# Substitutions in a minibinder against a Nif11-like precursor from Treponema primitia

A tryptophan sat at the center of the binding site, between a tyrosine-bearing helix edged with arginines and a run of glutamates. The target was a Nif11-like leader peptide family natural product precursor from *Treponema primitia*, and the sequence used may represent one domain of it. The binder, a 94-residue minibinder, met this surface with two helices.

Target sequence: MAMHSAIEFIDRIRRDRSFRIAGYSVNTPEQFSAWIKAAGYNFTAGEIDDAFRVILLKAADEEAAEEIKEIRQWYTLQAQGMRS

Starting binder sequence: SLAKKAKNAFYRVLRKLMKKAEEARDKIREKLNAEIDRLSSLSRRIKRKLKRKVRRILRKIMLKIFALLQRMWQRFKAIVDAADEELKEEEEED

In silico complex, binder last:
Amino acid sequence: MAMHSAIEFIDRIRRDRSFRIAGYSVNTPEQFSAWIKAAGYNFTAGEIDDAFRVILLKAADEEAAEEIKEIRQWYTLQAQGMRS
Amino acid sequence: SLAKKAKNAFYRVLRKLMKKAEEARDKIREKLNAEIDRLSSLSRRIKRKLKRKVRRILRKIMLKIFALLQRMWQRFKAIVDAADEELKEEEEED
């Protein structure tokens, strides 16, 4: 399930700082997408957008929501060129 | 294309700024946590509460930095796209 993969990716970024920092090692949006796939995650732009929405709806409090919003911005900035 | 090259160059700058902001956040967190630990009159429970407040404040700052970077990108993209459109019109007129 591709949306499930997006949820797993978001959770990995939340809990694994070394993995999150490794995302900065590439130089193009295409390389950013390739890095995600090489790590074993596979999802479309729509699927990760939906994953963020679902996780935010289920967030237990403001702090949990803020954490996910920060990850969403981190992803959005780096995925800028992956959408035609 | 020239537009794509310009956007990729800006993308590299964005990533460098994001990384630098994240590294600065981590250094500040570490320094503040160390200062909290040096307050020997505070219980462990109070120290953990203060460290949670530090973490939350720094996250809010990161959200603001990333929002600023997103706005910078949107403005840069608009400039590049406008310039690219002008070049296409000139080529059609020649």

All structures and binding effects reported here came from computation, not from measurement. Each candidate was built on the best design so far, termed the baseline, and compared with it. Substitutions always refer to the binder.

## 1. R15K

The R15K substitution was predicted to increase affinity for the target. In the binder's first helix, Arg15 had hydrogen-bonded to target Gln78 and the backbone of Gly23 and Val26. Lysine preserved these bonds and still lay against target Tyr24, losing only the packing with Val26. Its smaller charged tip may have fitted this recess better, although the contacts alone did not explain the gain. R15K entered the baseline.

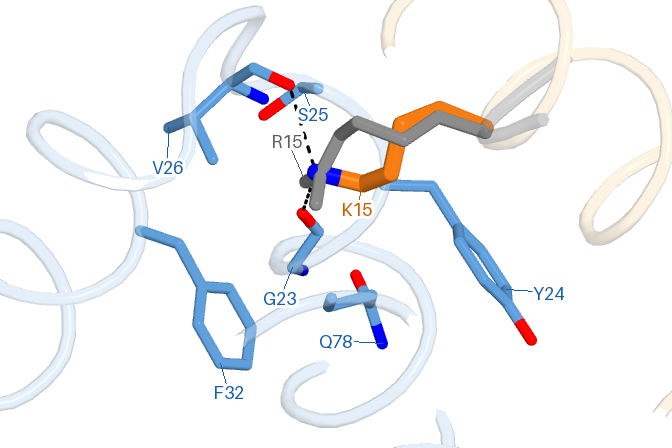
R15K among target Gly23, Tyr24, Val26 and Gln78, with the old side chain in gray, the new one in orange and target residues in blue. In every panel, a dashed line is a polar contact in that particular model; a bond that most other predictions lack is treated as absent in the text.

## 2. N8Y and L63R

For N8Y with L63R, the computed verdict was better binding. In the first helix, Asn8 had only grazed the target, whereas tyrosine rested against target Thr28, Pro29, Glu30 and Met82 and hydrogen-bonded to Glu30. In the second helix, Arg63 kept leucine's contacts with target Lys69, Glu70 and Gln73, adding a salt bridge to Glu66 and hydrogen bonds to Gln73. Binder Lys4 and Arg56 lost salt bridges. Either substitution could have supplied the gain, and both were carried forward.

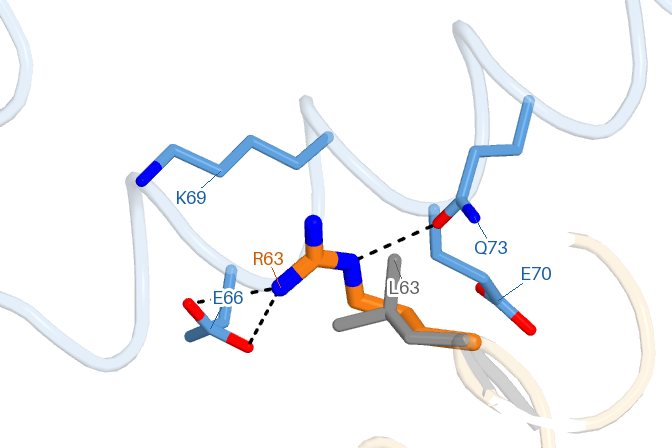
L63R beside target Glu66, Lys69, Glu70 and Gln73.

## 3. A67Y

Relative to the baseline, A67Y gave an equivalent binder in the model. Ala67, in the binder's second helix, scarcely reached target Gln73, and the much larger tyrosine did no more. The added ring apparently found no surface to cover, and alanine was retained.

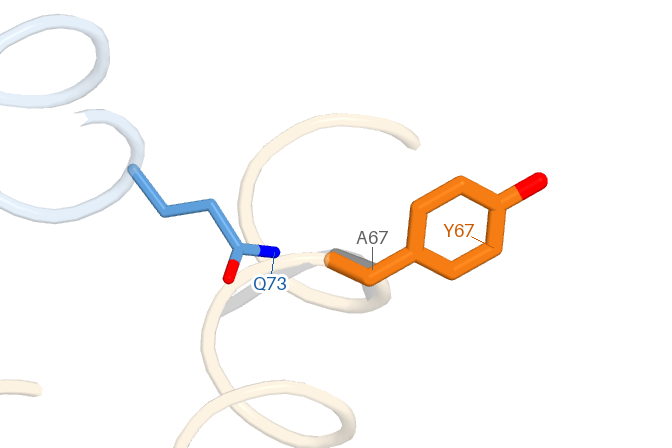
A67Y near target Gln73.

## 4. E22D

The E22D variant was expected to bind about as tightly as the baseline. Glu22, in the binder's first helix, formed a salt bridge with target Arg20 and a hydrogen bond with Tyr24. The shorter aspartate maintained both and still touched Ile21, suggesting that either acid could serve here. With no advantage predicted, glutamate stayed.

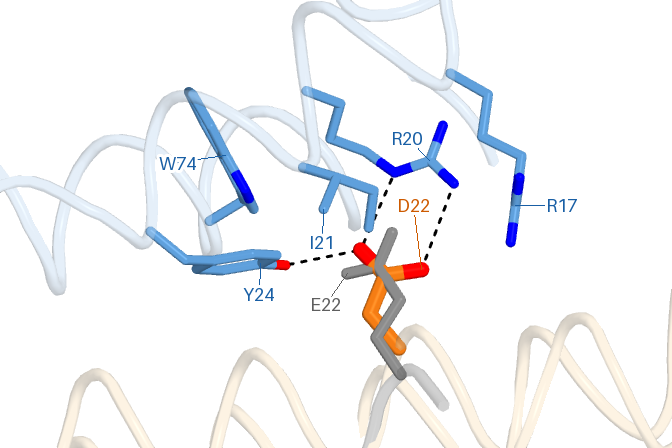
E22D with target Arg20, Ile21 and Tyr24.

## 5. F66Q

In the model, F66Q appeared to hurt binding. Phe66 projected from the binder's second helix onto target Glu70, Gln73, Trp74 and Leu77. Glutamine gained hydrogen bonds to Glu70 but lost contact with Trp74. These polar bonds probably could not compensate for removing an aromatic ring from a largely hydrophobic patch. The substitution was discarded.

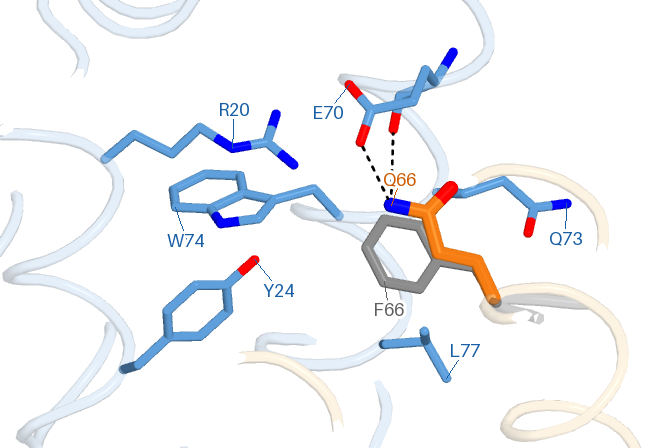
F66Q facing target Glu70, Gln73, Trp74 and Leu77.

## 6. R52Y and F66K

Together, R52Y and F66K were predicted to decrease affinity sharply. Binder Arg52, in the second helix, had made only marginal contact with target Glu63, and tyrosine settled against that residue. Lys66 reached the same target residues as phenylalanine and added a salt bridge to Glu70. Placing a charge beside target Trp74 and Leu77 was a plausible cost, but the pairing left the share of R52Y unknown. Neither was kept.

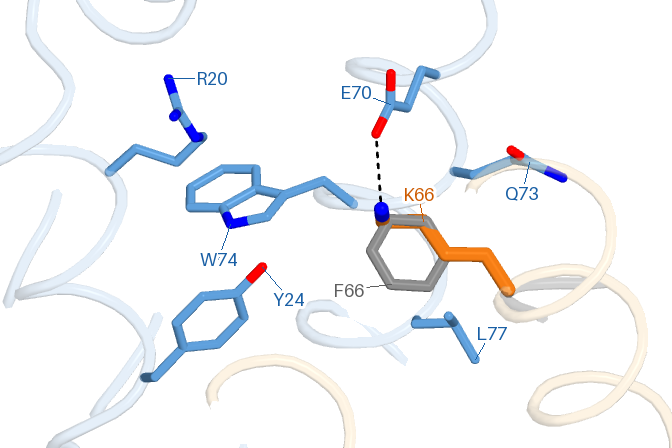
F66K against target Glu70, Gln73, Trp74 and Leu77.

## 7. F66M

For F66M, the prediction was worse binding. Methionine remained hydrophobic and, like binder Phe66, touched target Glu70, Gln73, Trp74 and Leu77, although a few contacts elsewhere lapsed. Taken with the glutamine and lysine candidates, this suggested that the patch favored the broad, rigid face of a ring over a flexible chain. Phenylalanine remained in place.

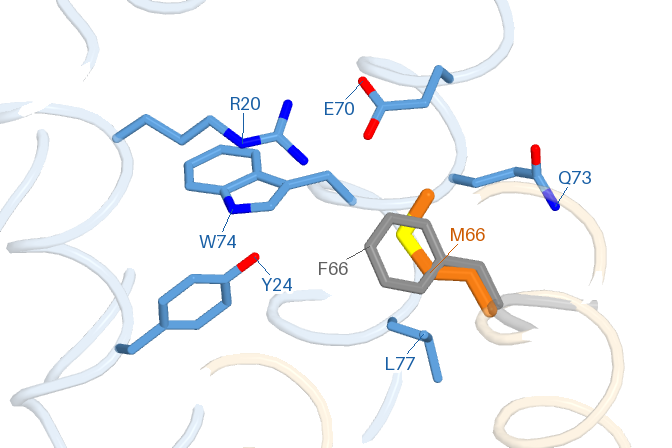
F66M alongside target Glu70, Gln73, Trp74 and Leu77.

## 8. R63S and L69V

Compared with the baseline, R63S with L69V yielded a poorer predicted binder. Ser63 still hydrogen-bonded to target Gln73 but gave up arginine's packing and its salt bridge to Glu66. Further along the second helix, Val69 touched target Leu77 as leucine had. Binder Met18 also lost contact with target Trp74, and binder Gln70 its bond to Gln80. Two smaller side chains may have loosened the interface, but their effects could not be separated. The pair was dropped.

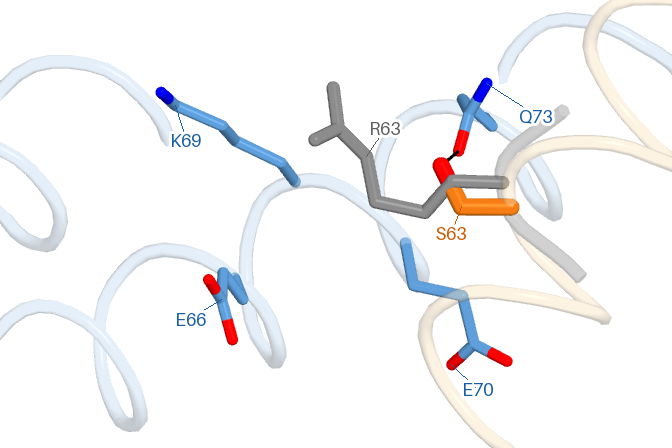
R63S opposite target Glu66, Lys69, Glu70 and Gln73.

## 9. R63T

The R63T variant was expected to bind about as well as the baseline. Threonine merely brushed target Glu70 and Gln73, abandoning the bonds made by binder Arg63. Meanwhile, binder Arg56 formed salt bridges with target Glu62 and Glu66, and binder Arg59 with Glu63, which may have compensated. Arg63 was retained but seemed dispensable, raising the possibility that N8Y had driven the gain in candidate 2.

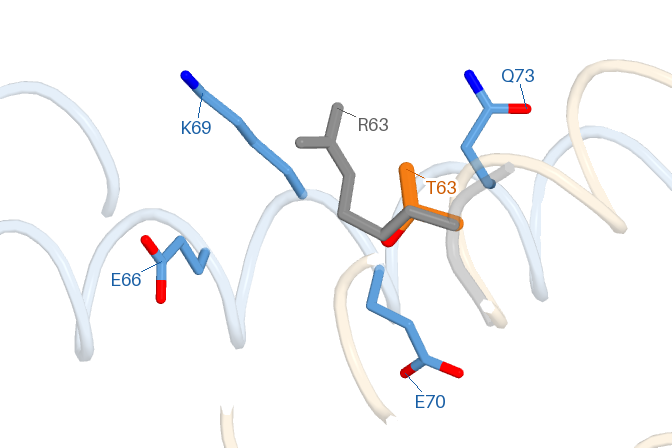
R63T near target Glu66, Glu70 and Gln73.

## 10. R52W and R55L

The combination of R52W and R55L appeared to hurt modelled binding severely. Tryptophan lay against target Glu63, which Arg52 had hardly reached, while leucine forfeited the salt bridge from Arg55 to that glutamate. Removing two positive charges from the binder's second helix probably weakened its attraction to this acidic region, even though binder Arg59 picked up a bridge to Glu63. Neither substitution was tested alone, and both were rejected.

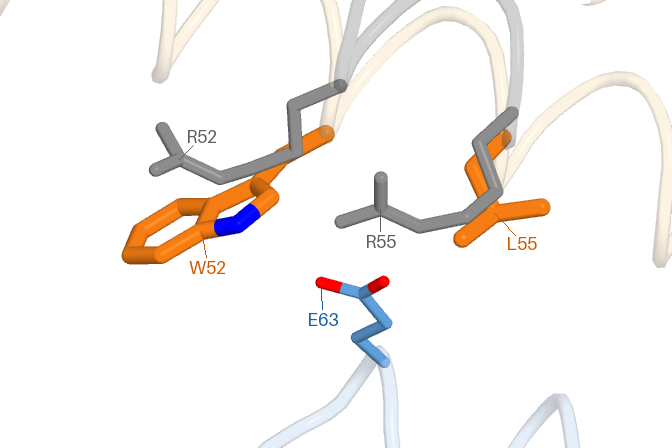
R52W and R55L around target Glu63.

## 11. K7Y and E22V

K7Y and E22V were jointly predicted to decrease affinity. Near the start of the first helix, Tyr7 preserved lysine's contact with target Met82 but not its hydrogen bond to that residue's backbone. Val22 lost the salt bridge to target Arg20 and the hydrogen bond to Tyr24, which it now only skimmed. Both positions had surrendered polar interactions, so either might have been responsible. The baseline was unchanged.

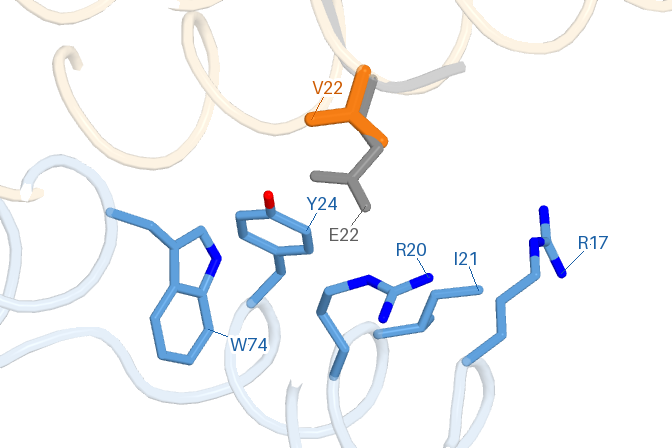
E22V near target Arg20, Ile21 and Tyr24.

## 12. D26N

For D26N, the computed verdict was no real difference. Asp26, in the binder's first helix, had formed a salt bridge with target Arg17, whereas neutral asparagine made only slight contact with Arg17 and Ile21. This ion pair at the rim of the site evidently contributed little, perhaps because water could readily replace it. Aspartate stayed.

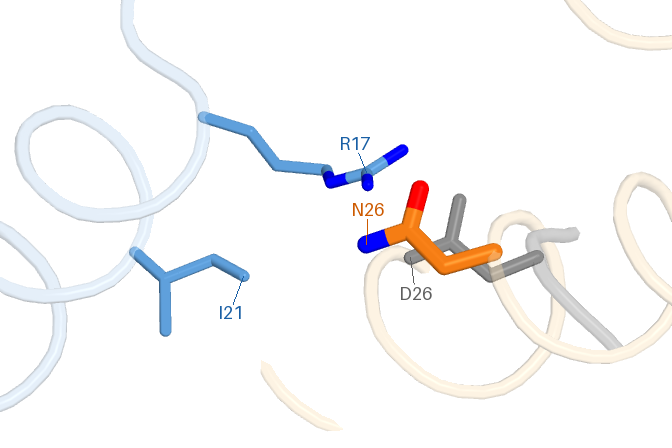
D26N next to target Arg17 and Ile21.

## 13. E22Q and R63K

Relative to the baseline, E22Q with R63K produced a far poorer predicted binder. The complex could not be modelled with confidence, so no new contacts could be assigned. Glutamine removed the charge that had paired with target Arg20, while lysine preserved the charge that had faced target Glu66. Because position 63 had tolerated threonine, E22Q was the likelier cause, although this remained an inference. Neither was adopted.

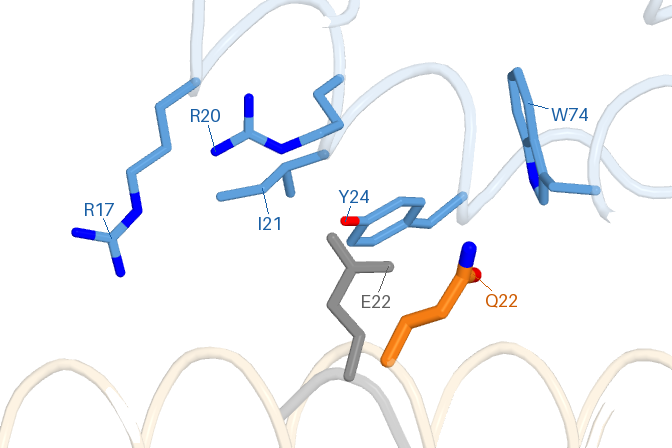
E22Q in the vicinity of target Arg20, Ile21 and Tyr24.

## 14. K60E

The K60E variant was expected to bind as tightly as the baseline. Lys60, in the binder's second helix, lay at the limit of contact with target Glu66, and glutamate made no lasting contact at all. The position probably sat far enough from the target's acids to tolerate a charge reversal. Lysine was retained.

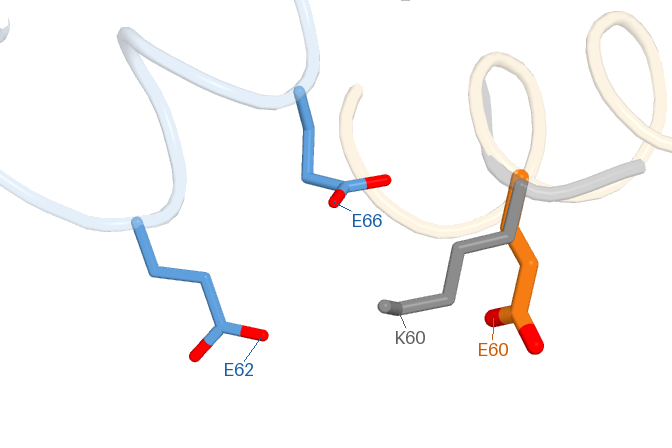
K60E near target Glu62 and Glu66.

## 15. K19Q

In the model, K19Q appeared neutral for binding. Lys19, in the binder's first helix, leaned against target Tyr24, and glutamine did the same. The contact therefore seemed to depend on the side chain's hydrocarbon stem more than on its charge. The substitution was not carried forward.

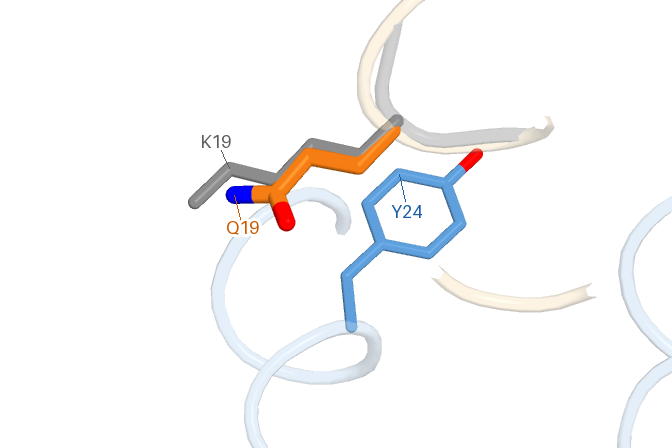
K19Q against target Tyr24.

## 16. Y11Q and R63Q

Combining Y11Q with R63Q was predicted to decrease affinity. Binder Tyr11 had spanned target Asn27, Thr28, Pro29, Gln78 and Met82 and hydrogen-bonded to the Gln78 backbone. Glutamine reached only Pro29, and nearby binder Lys15 lost its interactions with target Gly23 and Tyr24. Gln63 exchanged the salt bridge to target Glu66 for a hydrogen bond. Given the neutral R63T result, loss of the tyrosine ring was the more probable cause, though it was not isolated. Both were discarded.

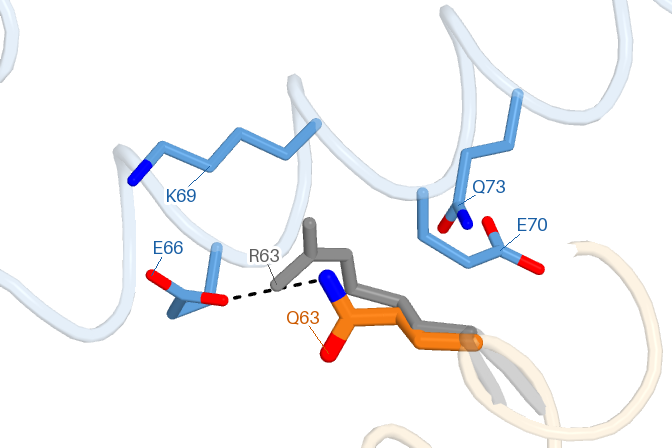
R63Q beside target Glu66, Glu70 and Gln73.

## 17. R59K

For R59K, the prediction was weaker binding. Arg59, in the binder's second helix, had stretched across target Glu66, Glu67 and Glu70. Lysine formed a salt bridge with Glu67 but left the other two, and binder Arg63 lost its hydrogen bonds to target Gln73. Arginine's broad guanidinium group seemed better suited to covering this acidic cluster, and it was kept.

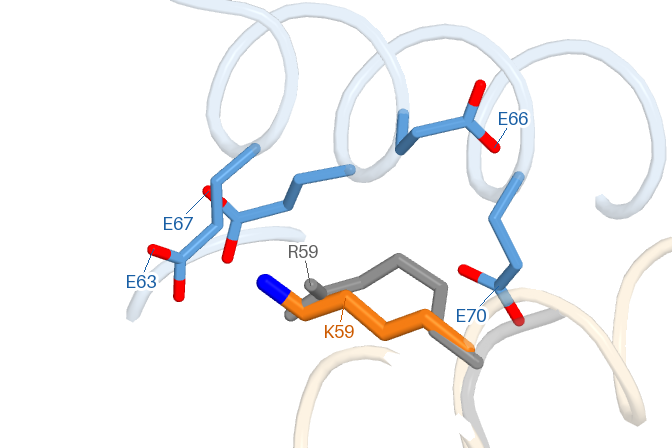
R59K among target Glu63, Glu66, Glu67 and Glu70.

## 18. E22P

Compared with the baseline, E22P gave a much poorer binder in the model, with no reliable placement on the target. Proline could not reproduce the bonds from binder Glu22 to target Arg20 and Tyr24, and it was also liable to distort the first helix. Either effect might have accounted for the loss. Glutamate was retained.

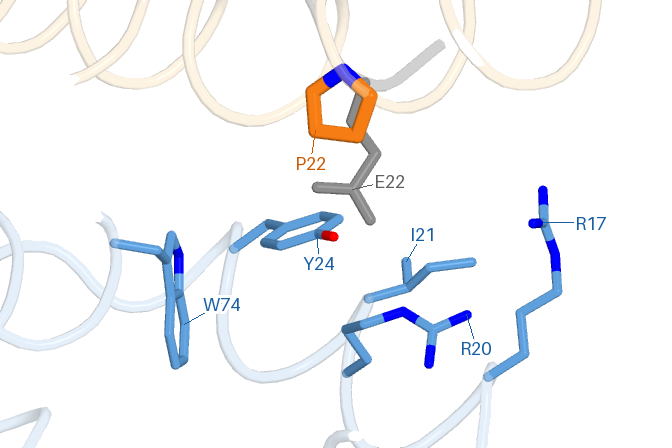
E22P in the region of target Arg20, Ile21 and Tyr24.

## Final design

The best design was candidate 2, which carried N8Y, R15K and L63R. It was predicted to bind better than the starting design, and its interface was modelled with confidence.

Final binder sequence: SLAKKAKYAFYRVLKKLMKKAEEARDKIREKLNAEIDRLSSLSRRIKRKLKRKVRRILRKIMRKIFALLQRMWQRFKAIVDAADEELKEEEEED

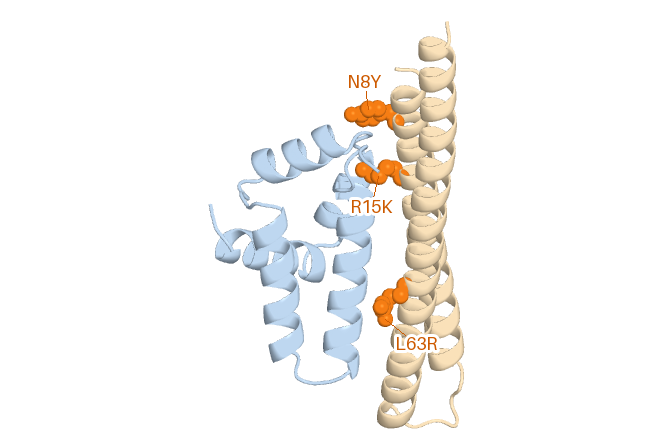
The final complex, with the target in pale blue, the binder in pale orange and the side chains that differ from the start as orange spheres.

## What the predictions favored

At the center, the predictions favored an aromatic ring at binder position 66, against target Trp74 and Leu77, with binder Met18 and Leu69 completing the hydrophobic contact. Even methionine was an inferior replacement for Phe66.

Along the first helix, they favored lysine over arginine at position 15 and an acid at position 22, facing target Arg20 and Tyr24. Tyrosines at positions 8 and 11 covered the target surface around Pro29 and Met82, although their support came only from paired substitutions.

Along the second helix, the target's glutamates favored arginine over lysine at binder position 59 and probably rewarded positive charge around positions 52 and 55. Arginine suited position 63, but threonine was predicted to do about as well. Binder positions 19, 26, 60 and 67 tolerated the substitutions tried without benefit.

Overall, the predictions argued against replacing the interface's aromatic rings with flexible chains, placing proline or other uncharged residues at position 22, and trading the arginines near target Glu63 for hydrophobic bulk. A new salt bridge or hydrogen bond did not by itself improve predicted binding when close packing was lost in exchange.